Biochemist: The target is a FAS1 domain-containing protein from Methanocella, possibly just one domain of it: MGDVLRPLNEMTASEVLGEEGMFTNFIRALELSGVGDMLEKKGPYTIFAPTDEVFNEYTMGGLAGSAKLEDLLWHFIVPGKYTYEDLHRLHLLKTVGGYLLRIEAHDGIRVNGADIAKPDIPYNKGVIHEITKAEGP

The starting binder is a nanobody: QVQLVESGGGLVQAGGSLRLSCAASGSVSSILLRGWYRQAPGKQRELVAAIFTNGDTNYADSVKGRFTLSRDNAKNTVYLQMNSLKPEDTAVYYCNVLGLDRYWGQGTQVTVSS

Backbone model:
């Protein structure tokens, strides 16, 4: 079945992100932790998918005391479907597990200091916004 | 669920080299990241080098060009080759693994004398 392209809204988040080559550690983490499977059981979700650069720094820096990969991943996942347009009207979003994301909407949108590089990507349970390391102030 | 065995530390003169090894056993198929941190007396633990399952590596600025991280996946082992050692590299070096949980080795002392 590798010969048939599927609409993005019928694909899992890992499938959608897997073709780009910049999200390999995030995708692997979703698989290892079981969070990827949990995303398929419930929804809708908004996923702020970090590039490998963003994700690697996140996992190396603030984690000396943190134990669970699952908890790290839930910082990137918000219950509900929030489009890029929706984000312009918000200052804070609460992730699964109650963590707060700071939304800064100026020329573009930053989420906890990371830039949204490619917004509004559908997947079978909601929407993905790809986030990358911020450029400039 | 993951056991880590560190080796390779010791006493060395400034300018010398050491090679640290960290062998992992147990639930090794679930590992995302392996690396080395160090802690000098009176200082906070700091990243030295890390390697992700996809092959990405990261090094602390203070060790770039002098330390090289490598892995042998068949043996579930990572190596830290430390060249051009300085007294400032003196610390306890800890192997670290991030899988479902984060696991730490017991640490191995590296002492660089002037």

How does it sit?

Structural biologist: All structures and binding changes here come from prediction, not the bench. Numbering runs sequentially along each chain, without an antibody scheme.

The nanobody covers a largely helical patch. Its framework residues Y37 and L47, with A50, F52 and N58 of CDR2, gather around target M60. In CDR1, L32 lies against target R28 and F55, while CDR2's N54 and D56 hydrogen-bond to target N25. In CDR3, L98 and R102 meet target T59, and L100 pairs backbones with target L69.

Biochemist: The first trial is L98G, in CDR3. Would it lose grip on the target?

Structural biologist: Yes, its predicted grip loosens greatly. Leucine rests on target T59, whereas glycine only grazes target L63. The pose shifts, and binder Y37 and A50 lose target M60. The leucine's bulk probably helps seat the whole interface. The starting design remains the parent, our best so far.

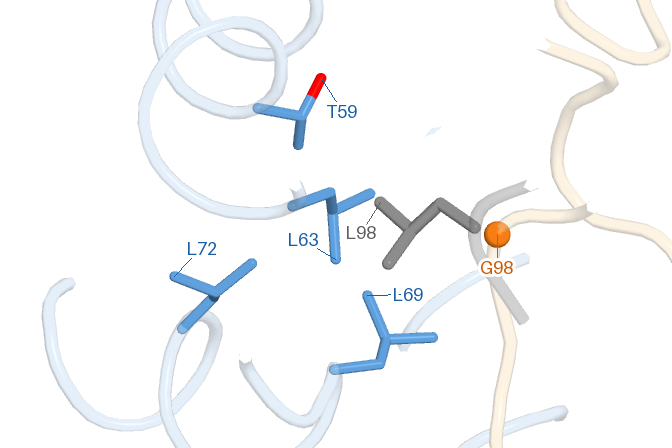
L98G beside target T59, L63, L69 and L72, with the old side chain gray, the new one orange and target residues blue. In every panel, a dashed line is a polar contact in that particular model; some don't hold up in repeat predictions, and the text doesn't count them.

Biochemist: Does T53F, in CDR2, reduce the binder's hold?

Structural biologist: No, the modelled hold becomes firmer. Threonine has no consistent partner, but phenylalanine lies against target R28, and an aromatic face suits arginine's long, flat-tipped side chain. That apparently outweighs a lost hydrogen bond between binder D56 and target N25. This becomes the parent.

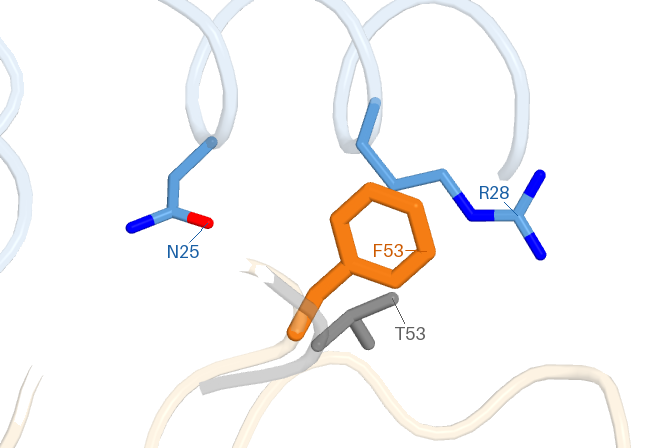
T53F with target N25 and R28.

Biochemist: Do A50G and D56Y, both in CDR2, make a weaker binder?

Structural biologist: Yes, weaker by prediction. Glycine gives up most of alanine's contact with target M60. Tyrosine removes a negative charge near target D52, but trades a hydrogen bond to target N56 for simple packing. Either mutation could be responsible, and neither is kept.

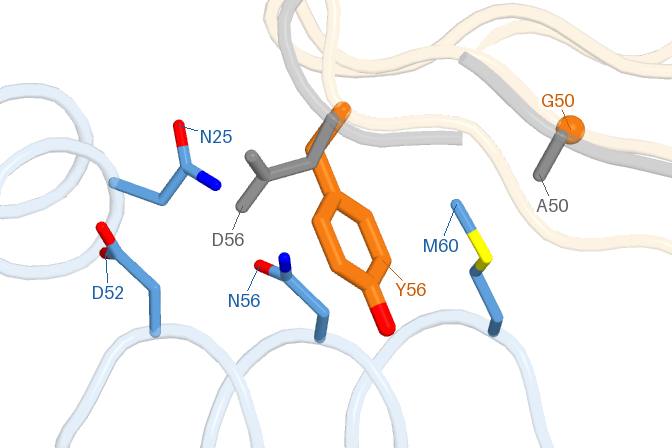
D56Y and A50G with target N25, D52, N56 and M60.

Biochemist: With N58L in CDR2, plus L98Y and R102G in CDR3, is it worse than the parent?

Structural biologist: Yes, it is predicted to bind far worse. Both L58 and Y98 touch more of the target, but glycine loses arginine's hydrogen bond to the target T59 backbone, and binder Y37 and A50 come away from target M60. The blame can't be divided, but broader contact doesn't guarantee a better fit. The parent stays.

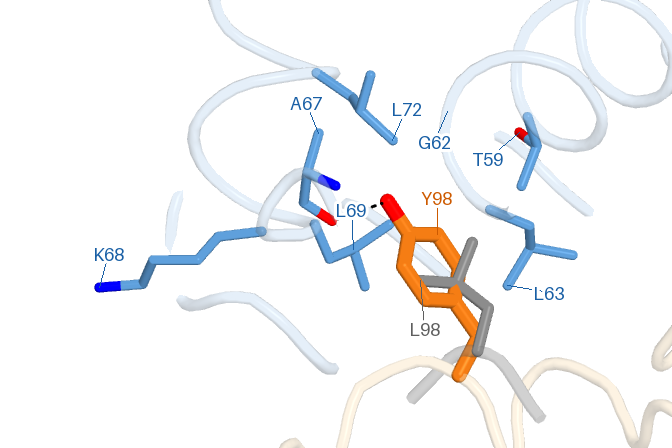
L98Y amid target T59, L63, L69 and L72.

Biochemist: What about I31V in CDR1? Worth it?

Structural biologist: Not for binding; little change is expected. Isoleucine makes no lasting contact and the smaller valine only brushes target L32, so this position seems peripheral. The mutation isn't kept.

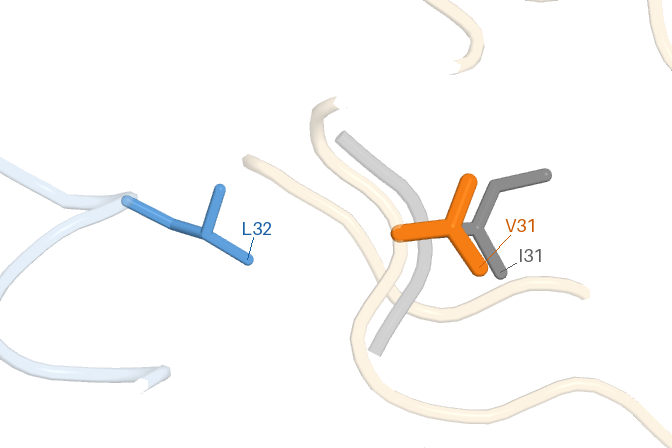
I31V near target L32.

Biochemist: Take L32S in CDR1 with F53N and N54R in CDR2. Does that match, exceed or fall short of the parent?

Structural biologist: It falls far short in the prediction. Serine abandons leucine's contacts with target N25, R28 and F55. N53 hydrogen-bonds to target T24 and N25 but gives up the ring against R28. R54 bonds to the target G21 backbone in place of asparagine's network with T24, N25 and D52. The pose shifts, perhaps because several neighboring supports go at once. All are dropped.

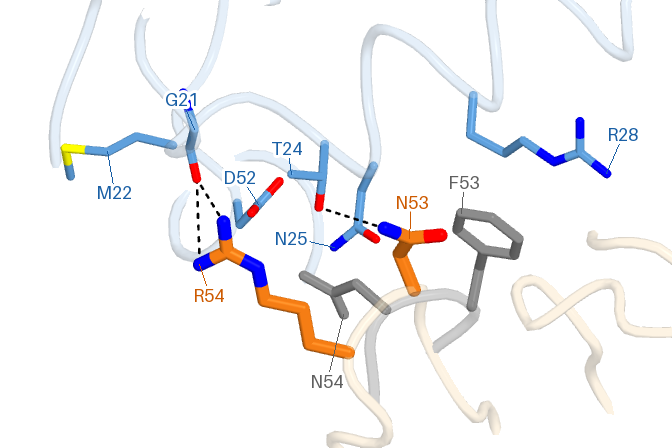
N54R and F53N with target G21, T24, N25, R28 and D52.

Biochemist: If D56Y were made alone, would the grip loosen?

Structural biologist: Yes, the computed grip loosens, so this mutation is harmful even without A50G. The hydrogen bond to target N56 again becomes packing, and binder L32 and N54 no longer pack against target N25. A small hydrogen-bonding residue seems to fit here, despite the like charge of target D52. We keep D56.

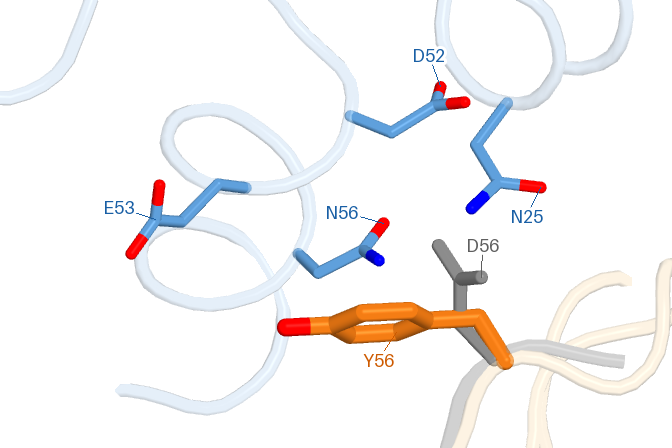
D56Y with target N25, D52, E53 and N56.

Biochemist: Do L100F, D101E and R102D, all in CDR3, reduce the hold?

Structural biologist: Yes, the predicted hold drops sharply. F100 touches target S33, but the backbone pairing with target L69 is gone. E101 loses a faint contact with target K68, and D102 no longer bonds to the target T59 backbone. Binder L98 also leaves T59, suggesting the loop is unseated. The parent stands.

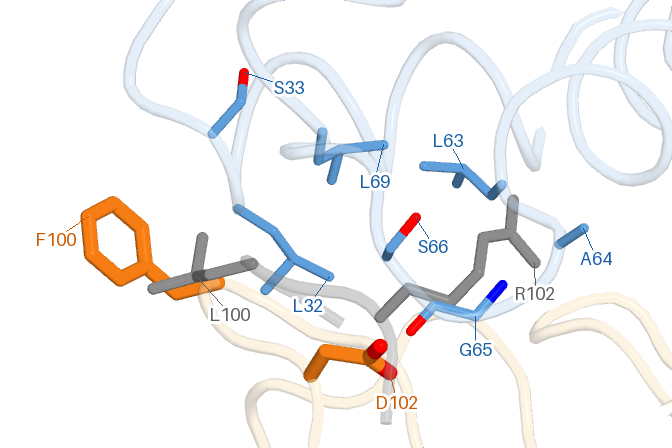
R102D and L100F with target S33, G65, S66 and L69.

Biochemist: Does N58H, in CDR2, weaken binding?

Structural biologist: No, modelled binding is essentially unchanged. Histidine lies against target M60 as asparagine does, so it probably does the same job. The parent keeps N58.

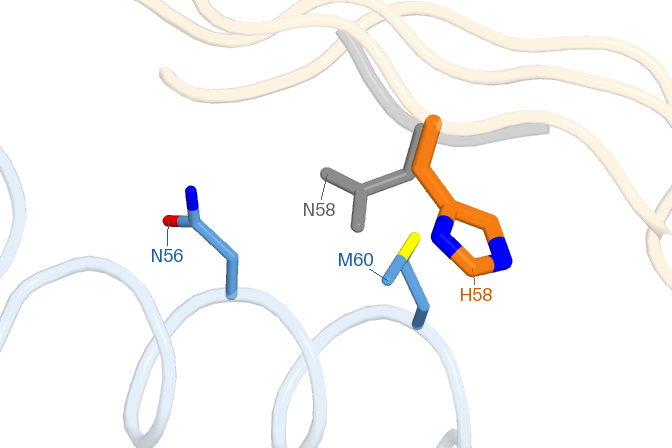
N58H with target N56 and M60.

Biochemist: Is the binder worse than the parent after R102D alone?

Structural biologist: Yes, far worse by prediction. Arginine reaches the target T59 backbone and rests against G65. Aspartate is short, cannot donate that hydrogen bond, and only skims target L63, S66 and A67. Binder L98 again loses T59, so the arginine probably helps position CDR3. It stays.

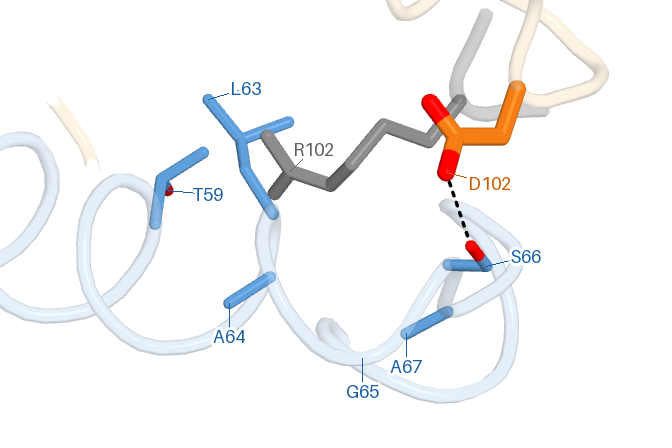
R102D with target T59, L63, G65, S66 and A67.

Biochemist: Consider D56H in CDR2 with G99L and R102L in CDR3. Worth it?

Structural biologist: Probably not; binding is predicted to fall. Histidine loses the hydrogen bond to target N56, and L99 hardly touches target L69, much like glycine. L102 meets target L63 and pairs backbones with A67, but its bond to T59 is gone, as is binder L98's contact there. The new contacts apparently don't compensate, and nothing carries forward.

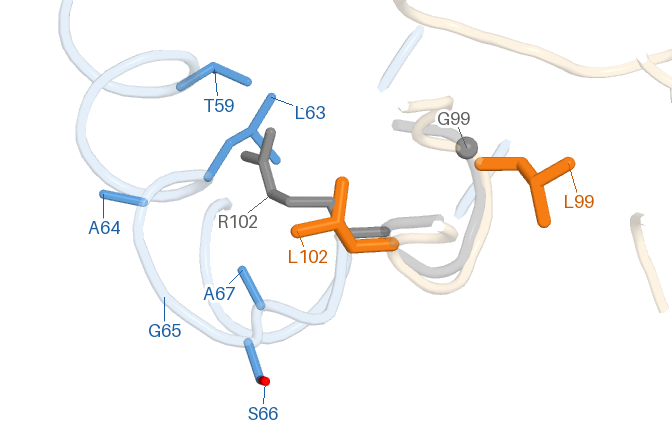
R102L and G99L with target T59, L63 and A67.

Biochemist: With S30W and L32H in CDR1 and N54H in CDR2, does it match, exceed or fall short of the parent?

Structural biologist: It falls far short in the model, with no reliable placement on the target, so I can't describe new contacts. In the parent, S30 is marginal, while binder L32 packs against the target and N54 hydrogen-bonds to it. Disturbing both may be the problem, but that's a guess. The parent stays.

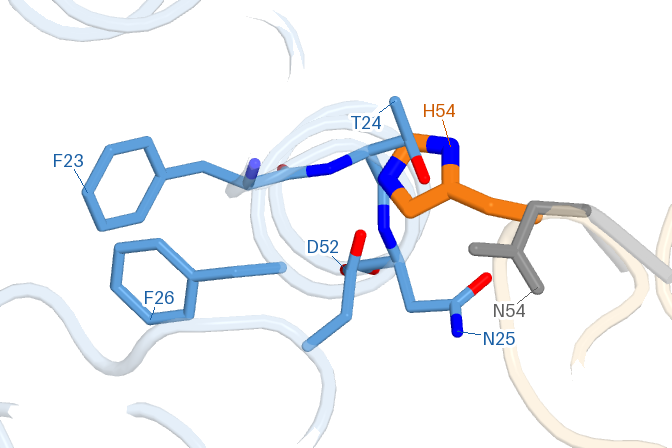
N54H, with the variant overlaid on the parent's pose, near target T24, N25 and D52.

Biochemist: Would a variant with S29D and S30D, in CDR1, lose grip?

Structural biologist: No, its predicted grip tightens. Position 29 loses its backbone hydrogen bond to target R28, but D30 settles against target L32, which serine only grazes, and binder L33 gains target M60. Negative charge near R28 plausibly helps, though neither mutation is isolated. This is the new parent.

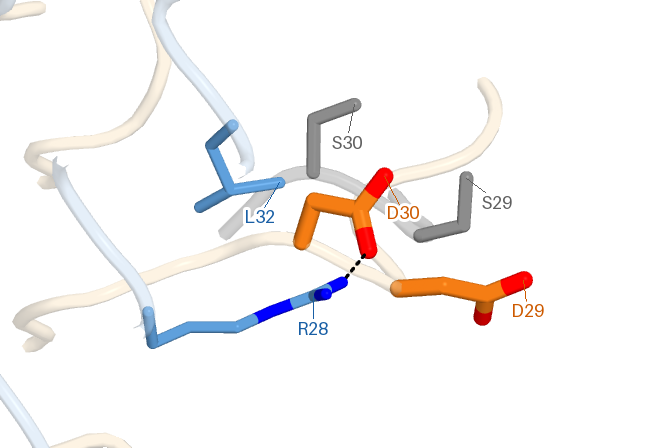
S29D and S30D with target R28 and L32.

Biochemist: Do D29E and L32M in CDR1, with D101E in CDR3, reduce the hold?

Structural biologist: No, the computed hold is firmer. E29 restores the backbone bond to target R28. Leucine in this parent touches target R28 and A29, while flexible methionine also reaches N25, L32 and L69. E101 gives up a salt bridge with target K68, so the gain may come from CDR1. All three mutations enter the parent.

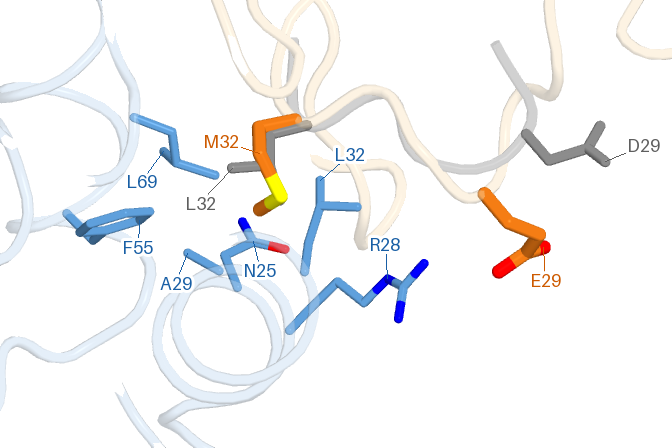
L32M and D29E with target N25, R28, A29, L32 and L69.

Biochemist: Do D30F in CDR1 and G99I in CDR3 make a weaker binder?

Structural biologist: Yes, weaker in the prediction. In this parent, D30 forms a salt bridge with target R28. Phenylalanine merely leans on that arginine, and binder E29 loses its backbone bond to it. I99, like glycine, scarcely contacts target L32 and L69. I suspect the lost charge pair. Neither mutation is kept.

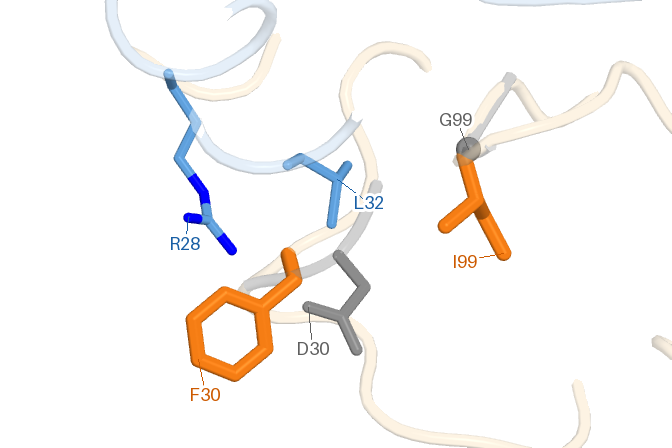
D30F and G99I with target R28 and L32.

Biochemist: After M32L in CDR1 and F53S in CDR2, is it worse than the parent?

Structural biologist: Yes, it is expected to bind worse. Leucine covers target R28 and F55, a narrower patch than methionine's, and serine cannot replace the ring lying on target T24 and R28. Both losses are plausible causes. The parent keeps M32 and F53.

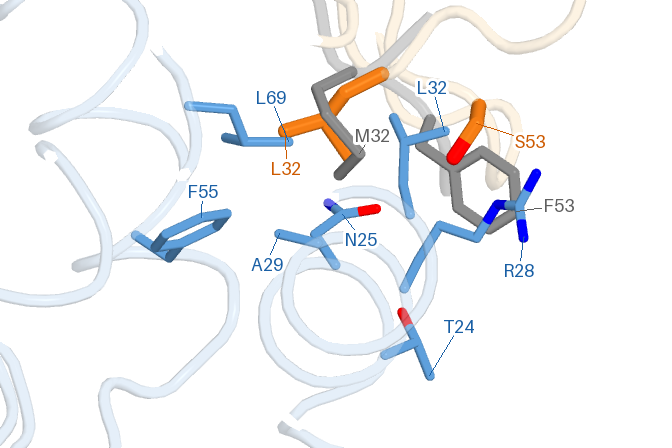
M32L and F53S with target T24, N25, R28, A29, L32, F55 and L69.

Biochemist: And D30I, in CDR1? Worth it?

Structural biologist: Probably not; predicted binding falls. Isoleucine lies against target R28 and L32, but the salt bridge disappears, along with binder E29's backbone bond to R28. This echoes D30F without a second mutation, suggesting that charge matters more than hydrophobic bulk here. D30 stays.

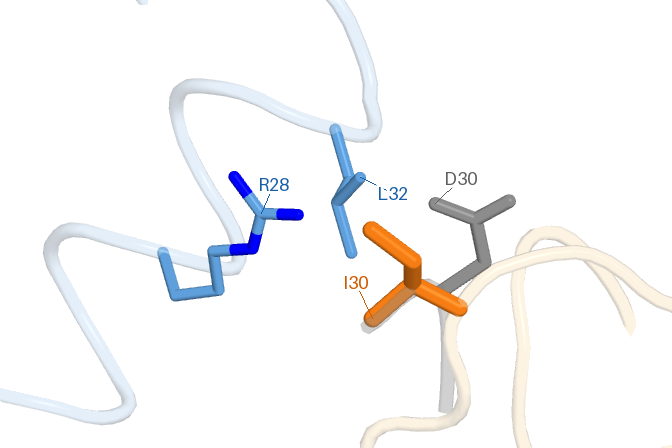
D30I with target R28 and L32.

Biochemist: Which design is best overall?

Structural biologist: The one carrying S29E, S30D, L32M, T53F and D101E relative to the start. Its interface is modelled with confidence, and it is predicted to bind far better than the starting nanobody: QVQLVESGGGLVQAGGSLRLSCAASGSVEDIMLRGWYRQAPGKQRELVAAIFFNGDTNYADSVKGRFTLSRDNAKNTVYLQMNSLKPEDTAVYYCNVLGLERYWGQGTQVTVSS

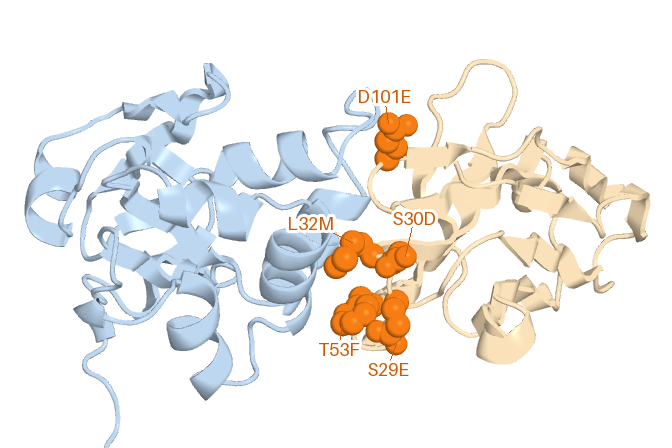
The final complex, with the target pale blue, the binder pale orange and side chains that differ from the start as orange spheres.

Biochemist: So what does this target want from a binder?

Structural biologist: The predictions favor surrounding target R28 with an acidic residue at binder position 30, an aromatic ring at 53 and a flexible hydrophobic side chain at 32, though methionine's advantage is never isolated. In CDR2, they favor small hydrogen-bonding residues: N54 toward target N25 and D52, and D56 toward target N56. Target M60 stays enclosed by binder L33, Y37, L47, F52 and N58. In CDR3, they favor leucine at 98 and arginine at 102, both on target T59, with L100's backbone paired to target L69.

Binder positions 31 and 58 tolerate valine and histidine, respectively, without predicted gain. The predictions argue against glycine at 98, aspartate at 102, tyrosine at 56 and hydrophobic replacements for D30. Above all, they disfavor trading a well-placed hydrogen bond or salt bridge for mere bulk.